The binder covers a surface of nucleoside hydrolase made of one face of a helix, the neighbouring strands and the loops around them. It is a nanobody of 126 residues, numbered sequentially along the chain rather than by an antibody scheme. All structures here are modelled, and every statement about binding is a prediction drawn from them, not a measurement.

Target sequence: MTDYPERWSQVEVTFIDGSIETYQLKVGSSFGRHLAKQAGEDNVLTLLCGPKVHSFPLASVRSWTLSEIEGKPE

Starting binder: QVQLQESGGGLVQAGGSLRLSCAASGNGFGNYTLGWYRQAPGKERELVASIAYLDFTEYADSVKGRFTISRDNAKNTVYLQMNSLKPEDTAVYYCAAFLMRKVGDDDDDDDDYEYWGQGTQVTVSS

Co-folded model of the target and the binder:
Amino acid sequence: MTDYPERWSQVEVTFIDGSIETYQLKVGSSFGRHLAKQAGEDNVLTLLCGPKVHSFPLASVRSWTLSEIEGKPE
Amino acid sequence: QVQLQESGGGLVQAGGSLRLSCAASGNGFGNYTLGWYRQAPGKERELVASIAYLDFTEYADSVKGRFTISRDNAKNTVYLQMNSLKPEDTAVYYCAAFLMRKVGDDDDDDDDYEYWGQGTQVTVSS
Repeated sequence: MTDYPERWSQVEVTFIDGSIETYQLKVGSSFGRHLAKQAGEDNVLTLLCGPKVHSFPLASVRSWTLSEIEGKPE
Repeated sequence: QVQLQESGGGLVQAGGSLRLSCAASGNGFGNYTLGWYRQAPGKERELVASIAYLDFTEYADSVKGRFTISRDNAKNTVYLQMNSLKPEDTAVYYCAAFLMRKVGDDDDDDDDYEYWGQGTQVTVSS
């Protein structure tokens, strides 16, 4: 039995050059609205990946999606 | 390399309040999704509340309106304010920290992105 409240989401970032990067984080899918708000205010999509900060100027990003995934990623 | 230590548990009468604290060691505290989980005897551990970066919070339905998660990045500490406590809230409460990871990195080790405290007992008497 999976822990349904333990939600993981995936962020897929597609860059203007066509490359794609994918990240996974421990949140439900409604976090996407918070991320969109931050990115719009800062003009940078910022992803905090452990001790690292990934910052992508929005001009370099064609699109990004955040979607919930089943269970804990492996 | 994150160590988590809970405190603030104890015995309280129904209707009362407690504030749990979880002190974290290590760099990048503000980057983690931090959570409080609880486990009552004979039951599975369940998520109570979590706080991600950008102060995004999530709560179990059973605690919404009564519990509040917060954090102080300067002190590397996450808190759980528990109000209007019920006997059903009796459990060991665990602090946990979860990192975002990039898919495709060849450093996929469970110890690299998930950390747990040892737990603190909360007992609510009727």

At the outset, the binder's CDR2 lays Tyr53, Leu54 and Phe56 around Phe31 of the target helix. In CDR3, Met100 lies among target Tyr23, Leu25, Leu47, Leu48 and Cys49, while Arg101 and Val103 pair with the backbone of a target strand.

## Round 1: K102Y+Y113M

With K102Y+Y113M, the binder is predicted to grip the target far worse than the starting sequence, which remains the working design. In CDR3, Lys102 forms a salt bridge with target Glu21, whereas Tyr113 only grazes target Glu74. The variant cannot be placed reliably, so the lost charge pair is only a plausible cause.

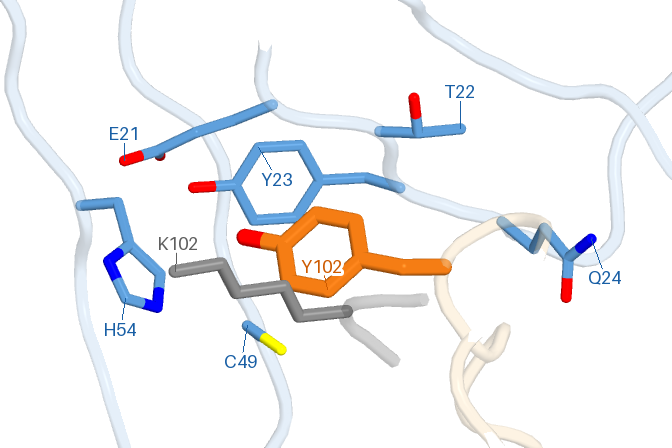
K102Y overlaid on the earlier pose near target Glu21 and Tyr23, with the old side chain gray, the new one orange and target residues blue. Here and below, any dashes link polar atoms that lie close in one sampled model; the discussion ignores those that don't recur across predictions.

## Round 2: A52W+Y53F

With A52W+Y53F in place, the binder is expected to underperform the working design. In CDR2, Trp52 reaches target Leu25, Val27 and Phe31, but Phe53 loses tyrosine's contact with Phe31 and its hydrogen bond to the target's Thr46 backbone. Binder Leu54 also leaves Phe31, suggesting that the bulky indole displaces its neighbours.

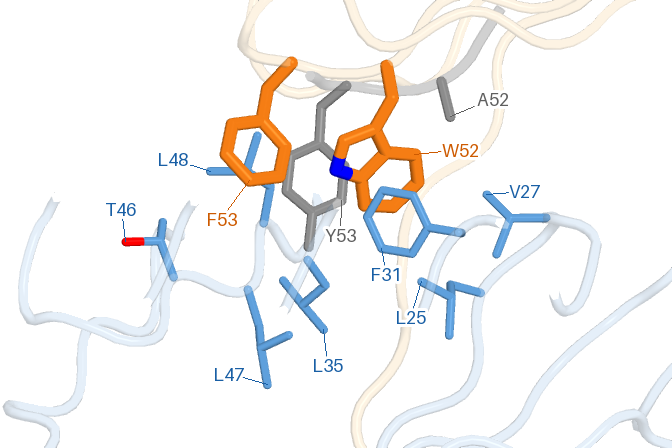
A52W+Y53F beside target Leu25, Val27, Phe31 and Leu48.

## Round 3: F56Y+D108L

Introduced into the working design, F56Y+D108L produces a predicted gain in binding, and both substitutions are kept. Tyr56 preserves the ring's contacts with target Val27, Ser30, Phe31 and His34, adding hydrogen bonds to Ser30 and the Gly28 backbone. CDR3 position 108 has no lasting contact before or after, so the new hydroxyl is the likelier contributor, though it is not tested alone.

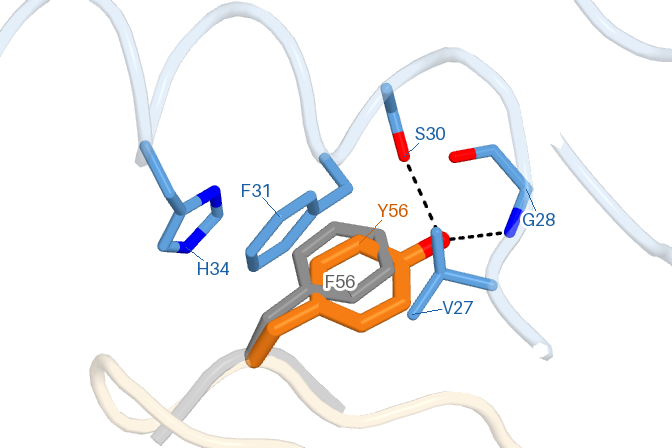
F56Y among target Val27, Gly28, Ser30, Phe31 and His34.

## Round 4: L54E+R101Y

L54E+R101Y is predicted to make the binder stick far less tightly. Leu54 ordinarily covers target Phe31, His34, Leu35 and Gln38, a largely nonpolar patch where a carboxylate would be costly to bury. Replacing Arg101 may also disturb its contacts with target Gln24 and Glu74, but the variant has no dependable modelled position.

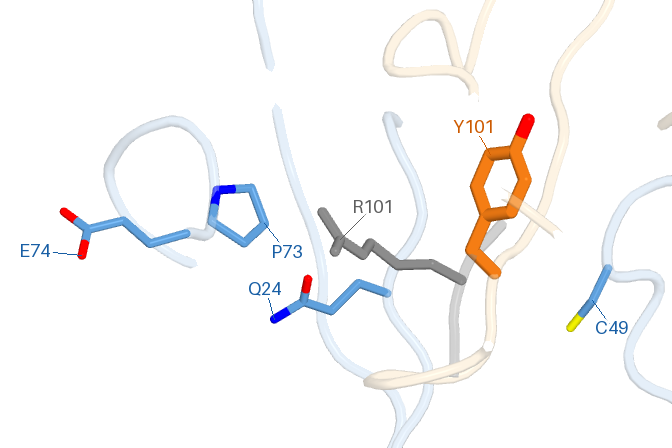
R101Y near target Gln24, Pro73 and Glu74.

## Round 5: G28L+D55G

With G28L+D55G, the modelled grip is about the same, and the pair is not adopted. CDR1 position 28 makes no stable contact as glycine or leucine, and CDR2 position 55 only brushes target His34 either way. Binder Tyr56 loses its hydrogen bond to target Ser30, at no evident net cost.

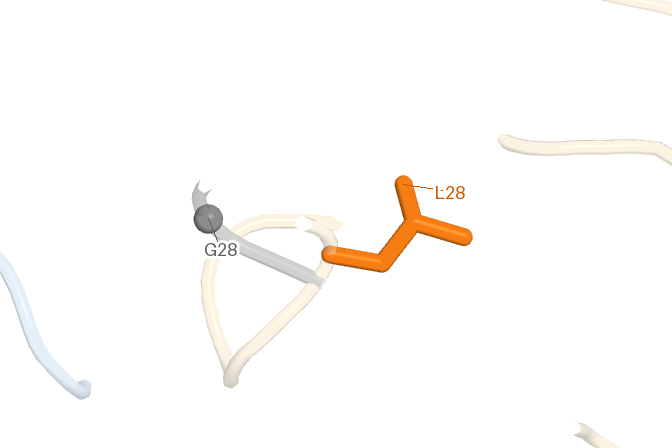
G28L with the old binder overlaid on the new pose and no target residue near enough to draw.

## Round 6: T33D+L54I

Carrying T33D+L54I, the binder is predicted to fall short of the working design. Ile54 keeps leucine's helix partners, but in CDR1 Asp33 gives up threonine's contact with target Lys26. Binder Tyr56 also loses its bond to target Gly28. Either the added charge or the altered branching may unsettle the fit.

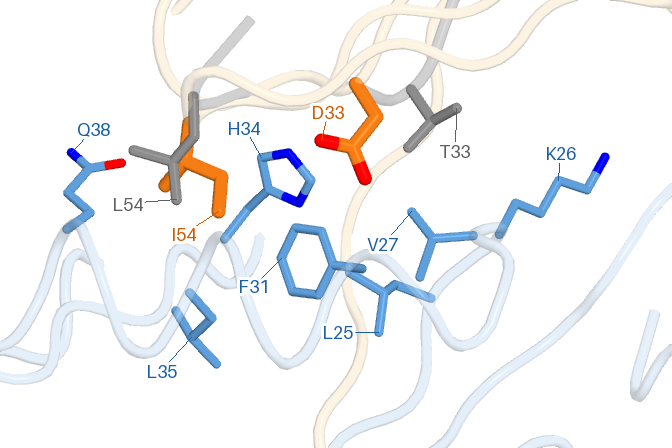
T33D+L54I beside target Lys26, Phe31, His34 and Leu35.

## Round 7: Y53K+L54I

Y53K+L54I produces a computed loss in binding. Lys53 still touches target Leu48, but loses Phe31 and the hydrogen bond to Thr46, while Ile54 withdraws from target Phe31 and Leu35. Since isoleucine kept those contacts in round 6, the Tyr53 ring may help to seat its neighbour.

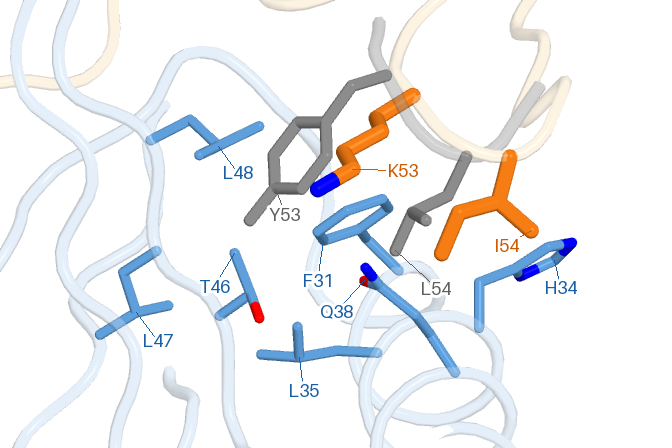
Y53K+L54I near target Phe31, His34, Gln38 and Leu48.

## Round 8: Y53F+V103F

Y53F+V103F makes the modelled binder stick far less tightly. Phe53 retains its nonpolar contacts but lacks the hydroxyl to bond with target Thr46. Phe103 keeps the backbone pairing with target Thr22 but loses Gln24. The whole binder shifts, perhaps to accommodate the larger side chain, and its Tyr56 and Met100 lose hydrogen bonds to the target backbone.

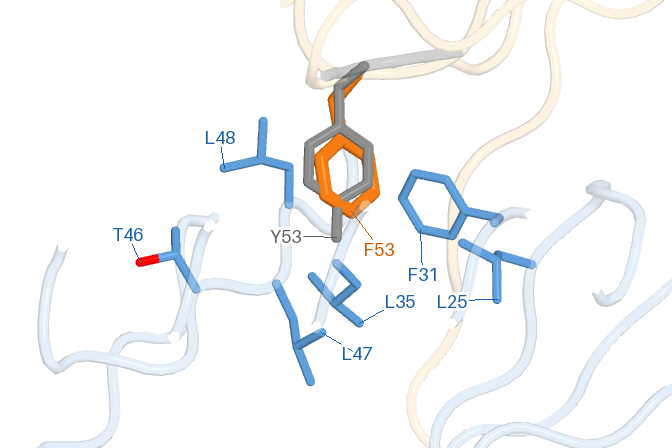
Y53F beside target Phe31, Thr46 and Leu48.

## Round 9: G28L+G30S

With G28L+G30S, the binder is predicted to grip better, and both CDR1 substitutions join the working design. Leu28 now rests against target Pro51, a natural nonpolar partner, while Ser30, like glycine, only skims target Leu48. Leu28 made no such contact in round 5, so serine may help by restricting the loop's flexibility.

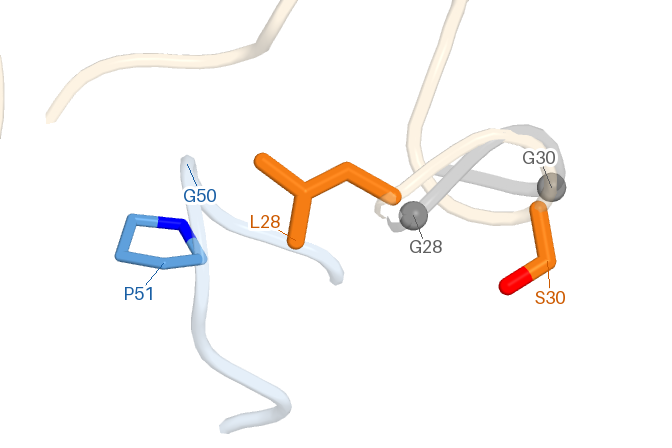
G28L+G30S near target Gly50 and Pro51.

## Round 10: T33S+L99K

With T33S+L99K in place, the binder is expected to fall far below the working design. Thr33 normally touches target Lys26, and Leu99 in CDR3 lies against target Gly50. Removing a methyl group and adding a charge could spoil these close fits, but the variant's placement is too uncertain to say.

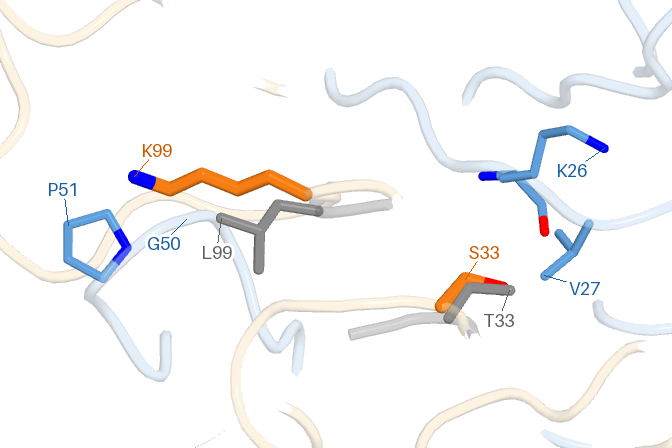
T33S+L99K overlaid on the earlier pose near target Lys26 and Gly50.

## Round 11: Y53P+Y56R

Introduced into the working design, Y53P+Y56R produces a large predicted loss. Both rings and their hydrogen bonds disappear, leaving Pro53 and Arg56 in only glancing contact with target Phe31 and His34, respectively. A new salt bridge from binder Asp105 to target Lys52 apparently cannot compensate for uncovering the helix.

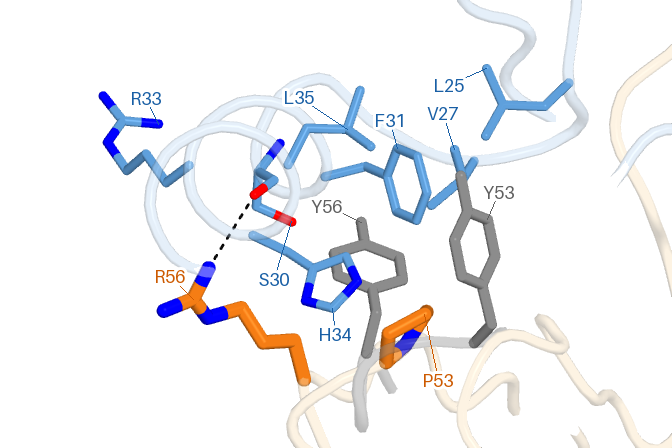
Y53P+Y56R beside target Val27, Ser30, Phe31 and His34.

## Round 12: Y56L+L99N

Y56L+L99N is predicted to make the binder hold far less tightly. Leucine cannot supply Tyr56's hydrogen bonds to target Gly28 and Ser30, and asparagine puts a polar amide where Leu99 meets target Gly50. Without a trustworthy model of the complex, both explanations remain conjecture.

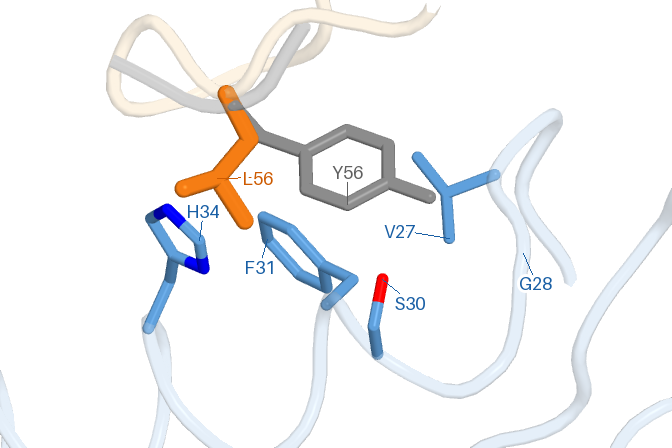
Y56L overlaid on the earlier pose near target Gly28, Ser30 and Phe31.

## Round 13: Y53F+L99W

With Y53F+L99W, the computed grip is worse. Trp99 extends from target Gly50 to Pro51, and Phe53 still meets target Phe31 and Leu48, but the bond to Thr46 is gone. Y53F has now appeared in three unfavourable pairs, which suggests that the hydroxyl matters without isolating it.

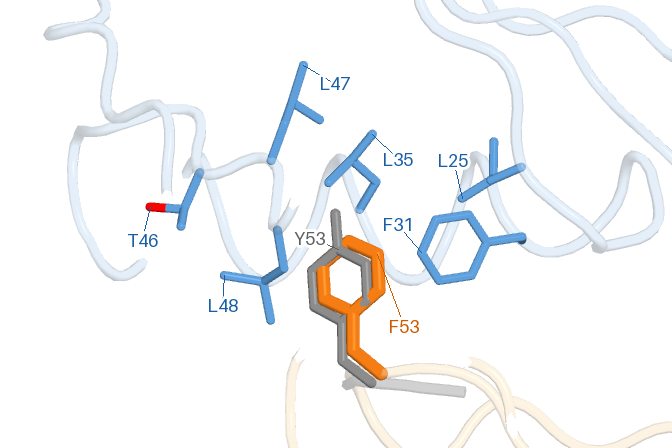
Y53F among target Phe31, Leu35, Thr46 and Leu48.

## Round 14: T33Q+E58Y

Carrying T33Q+E58Y, the binder is predicted to underperform the working design by a wide margin. In CDR2, Glu58 forms a salt bridge with target Arg7 and bonds to the Gly28 backbone; tyrosine trades these for contact with target Tyr4 and Pro5. Gln33 gains a hydrogen bond to the backbone of target Lys26, but framework Tyr37 loses its bond to that residue. The new contacts seem a poor exchange for the polar anchors.

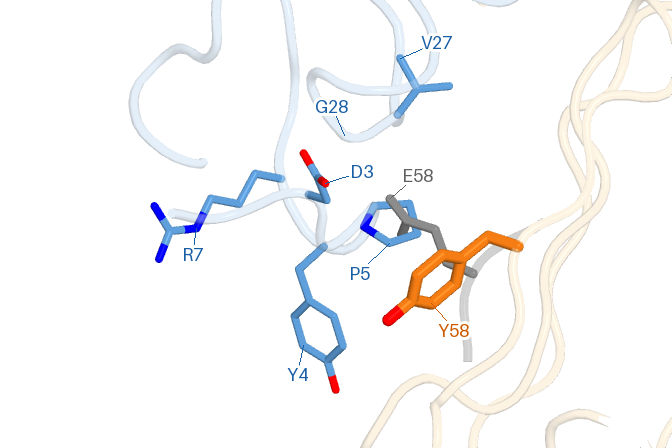
E58Y near target Tyr4, Pro5, Arg7 and Gly28.

## Round 15: L54F+R101I

L54F+R101I produces a large computed loss in binding. Phe54 touches target Leu35 and Gln38 but no longer Phe31 or His34, as though the ring fits leucine's site poorly. Ile101 keeps the backbone bond to target Gln24 and adds contacts with Trp8 and Pro73, so the visible damage lies in CDR2, where Tyr56 also loses its bond to target Gly28.

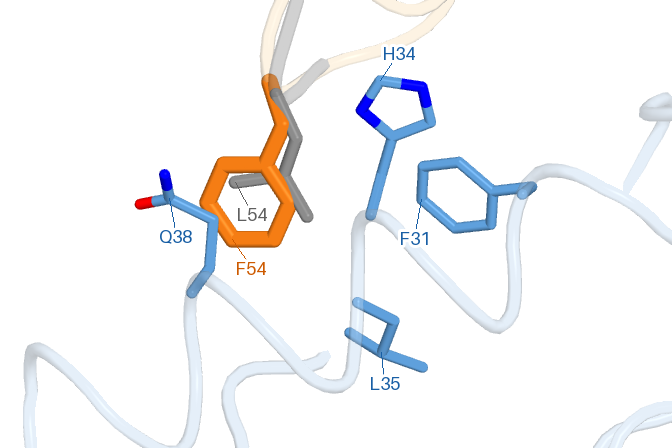
L54F beside target Phe31, His34, Leu35 and Gln38.

## Round 16: Y56I+D107F

Y56I+D107F is expected to make the binder stick far less tightly. Ile56 retains only target Phe31 and His34, without tyrosine's hydrogen bonds. In CDR3, Phe107 lies against target Lys52 but forfeits aspartate's salt bridge to it and contact with Pro51. Both substitutions remove polar interactions, and either may contribute.

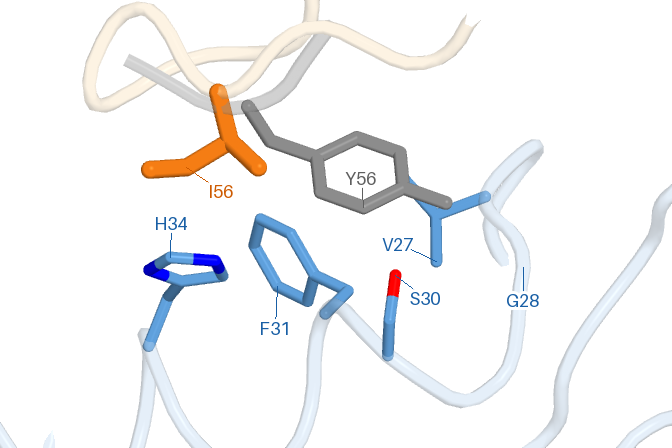
Y56I among target Val27, Ser30, Phe31 and His34.

## Round 17: Y53L+Y56N

With Y53L+Y56N, the predicted grip is far worse. Leu53 keeps target Phe31 but loses Leu48 and Thr46. Asn56 bonds to target Ser30 and His34 yet no longer reaches Val27 or Gly28. Hydrogen bonding alone seems unable to replace the breadth of the two aromatic rings.

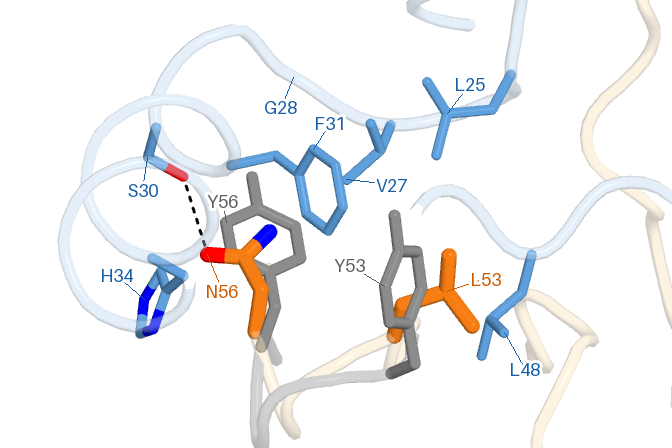
Y53L+Y56N near target Ser30, Phe31, His34 and Leu48.

## Round 18: L54G+V103I

With L54G+V103I in place, the binder is predicted to trail the working design. Ile103 reproduces valine's contacts with target Thr22 and Gln24, whereas Gly54, having no side chain, all but abandons the helix. Binder Tyr56 also loses target Val27 and Gly28, suggesting that Leu54 supports the surrounding loop.

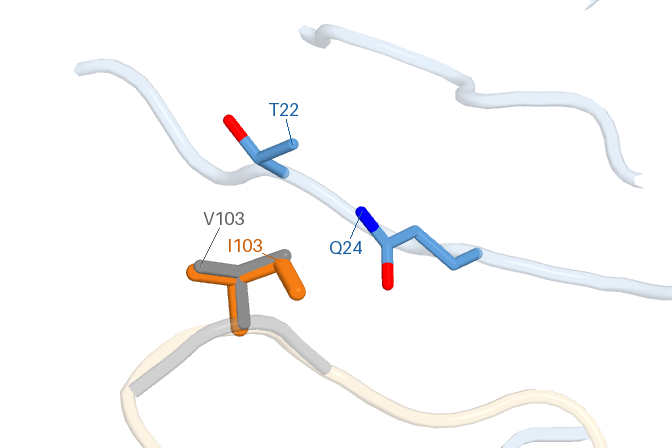
V103I beside target Thr22 and Gln24.

## What the target asks of a binder

The best design is that of round 9, carrying G28L+G30S+F56Y+D108L. It is predicted to bind far better than the start, with moderate confidence in the modelled interface, where both Leu28 and Leu108 touch target Pro51.

Final binder: QVQLQESGGGLVQAGGSLRLSCAASGNLFSNYTLGWYRQAPGKERELVASIAYLDYTEYADSVKGRFTISRDNAKNTVYLQMNSLKPEDTAVYYCAAFLMRKVGDDDLDDDDYEYWGQGTQVTVSS

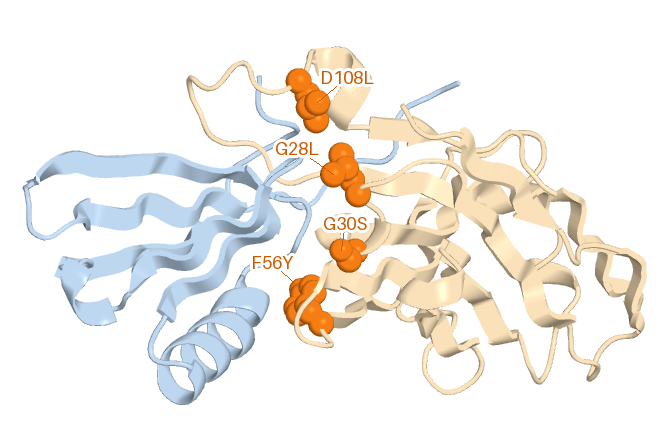
The final complex, with the target pale blue, the binder pale orange and side chains that differ from the start as orange spheres.

The predictions favour a CDR2 fitted closely around target Phe31: tyrosines at 53 and 56, each providing a ring and a hydrogen-bonding hydroxyl, and leucine at 54. The favoured design also keeps Thr33 against target Lys26, nonpolar Leu99 and Met100, and backbone pairing through Arg101 and Val103. Binder Glu58, Lys102, Asp107 and Glu114 meet opposite charges on target Arg7, Glu21, Lys52 and Lys72, respectively.

Because substitutions come in pairs, individual preferences remain inferences. Taken together, the predictions argue against removing the CDR2 rings or hydroxyls, placing charge, extra bulk or glycine at 54, and trading salt bridges for aromatic contact. They favour modest additions that leave the core intact, such as a hydroxyl beside target Ser30 or nonpolar contact with target Pro51.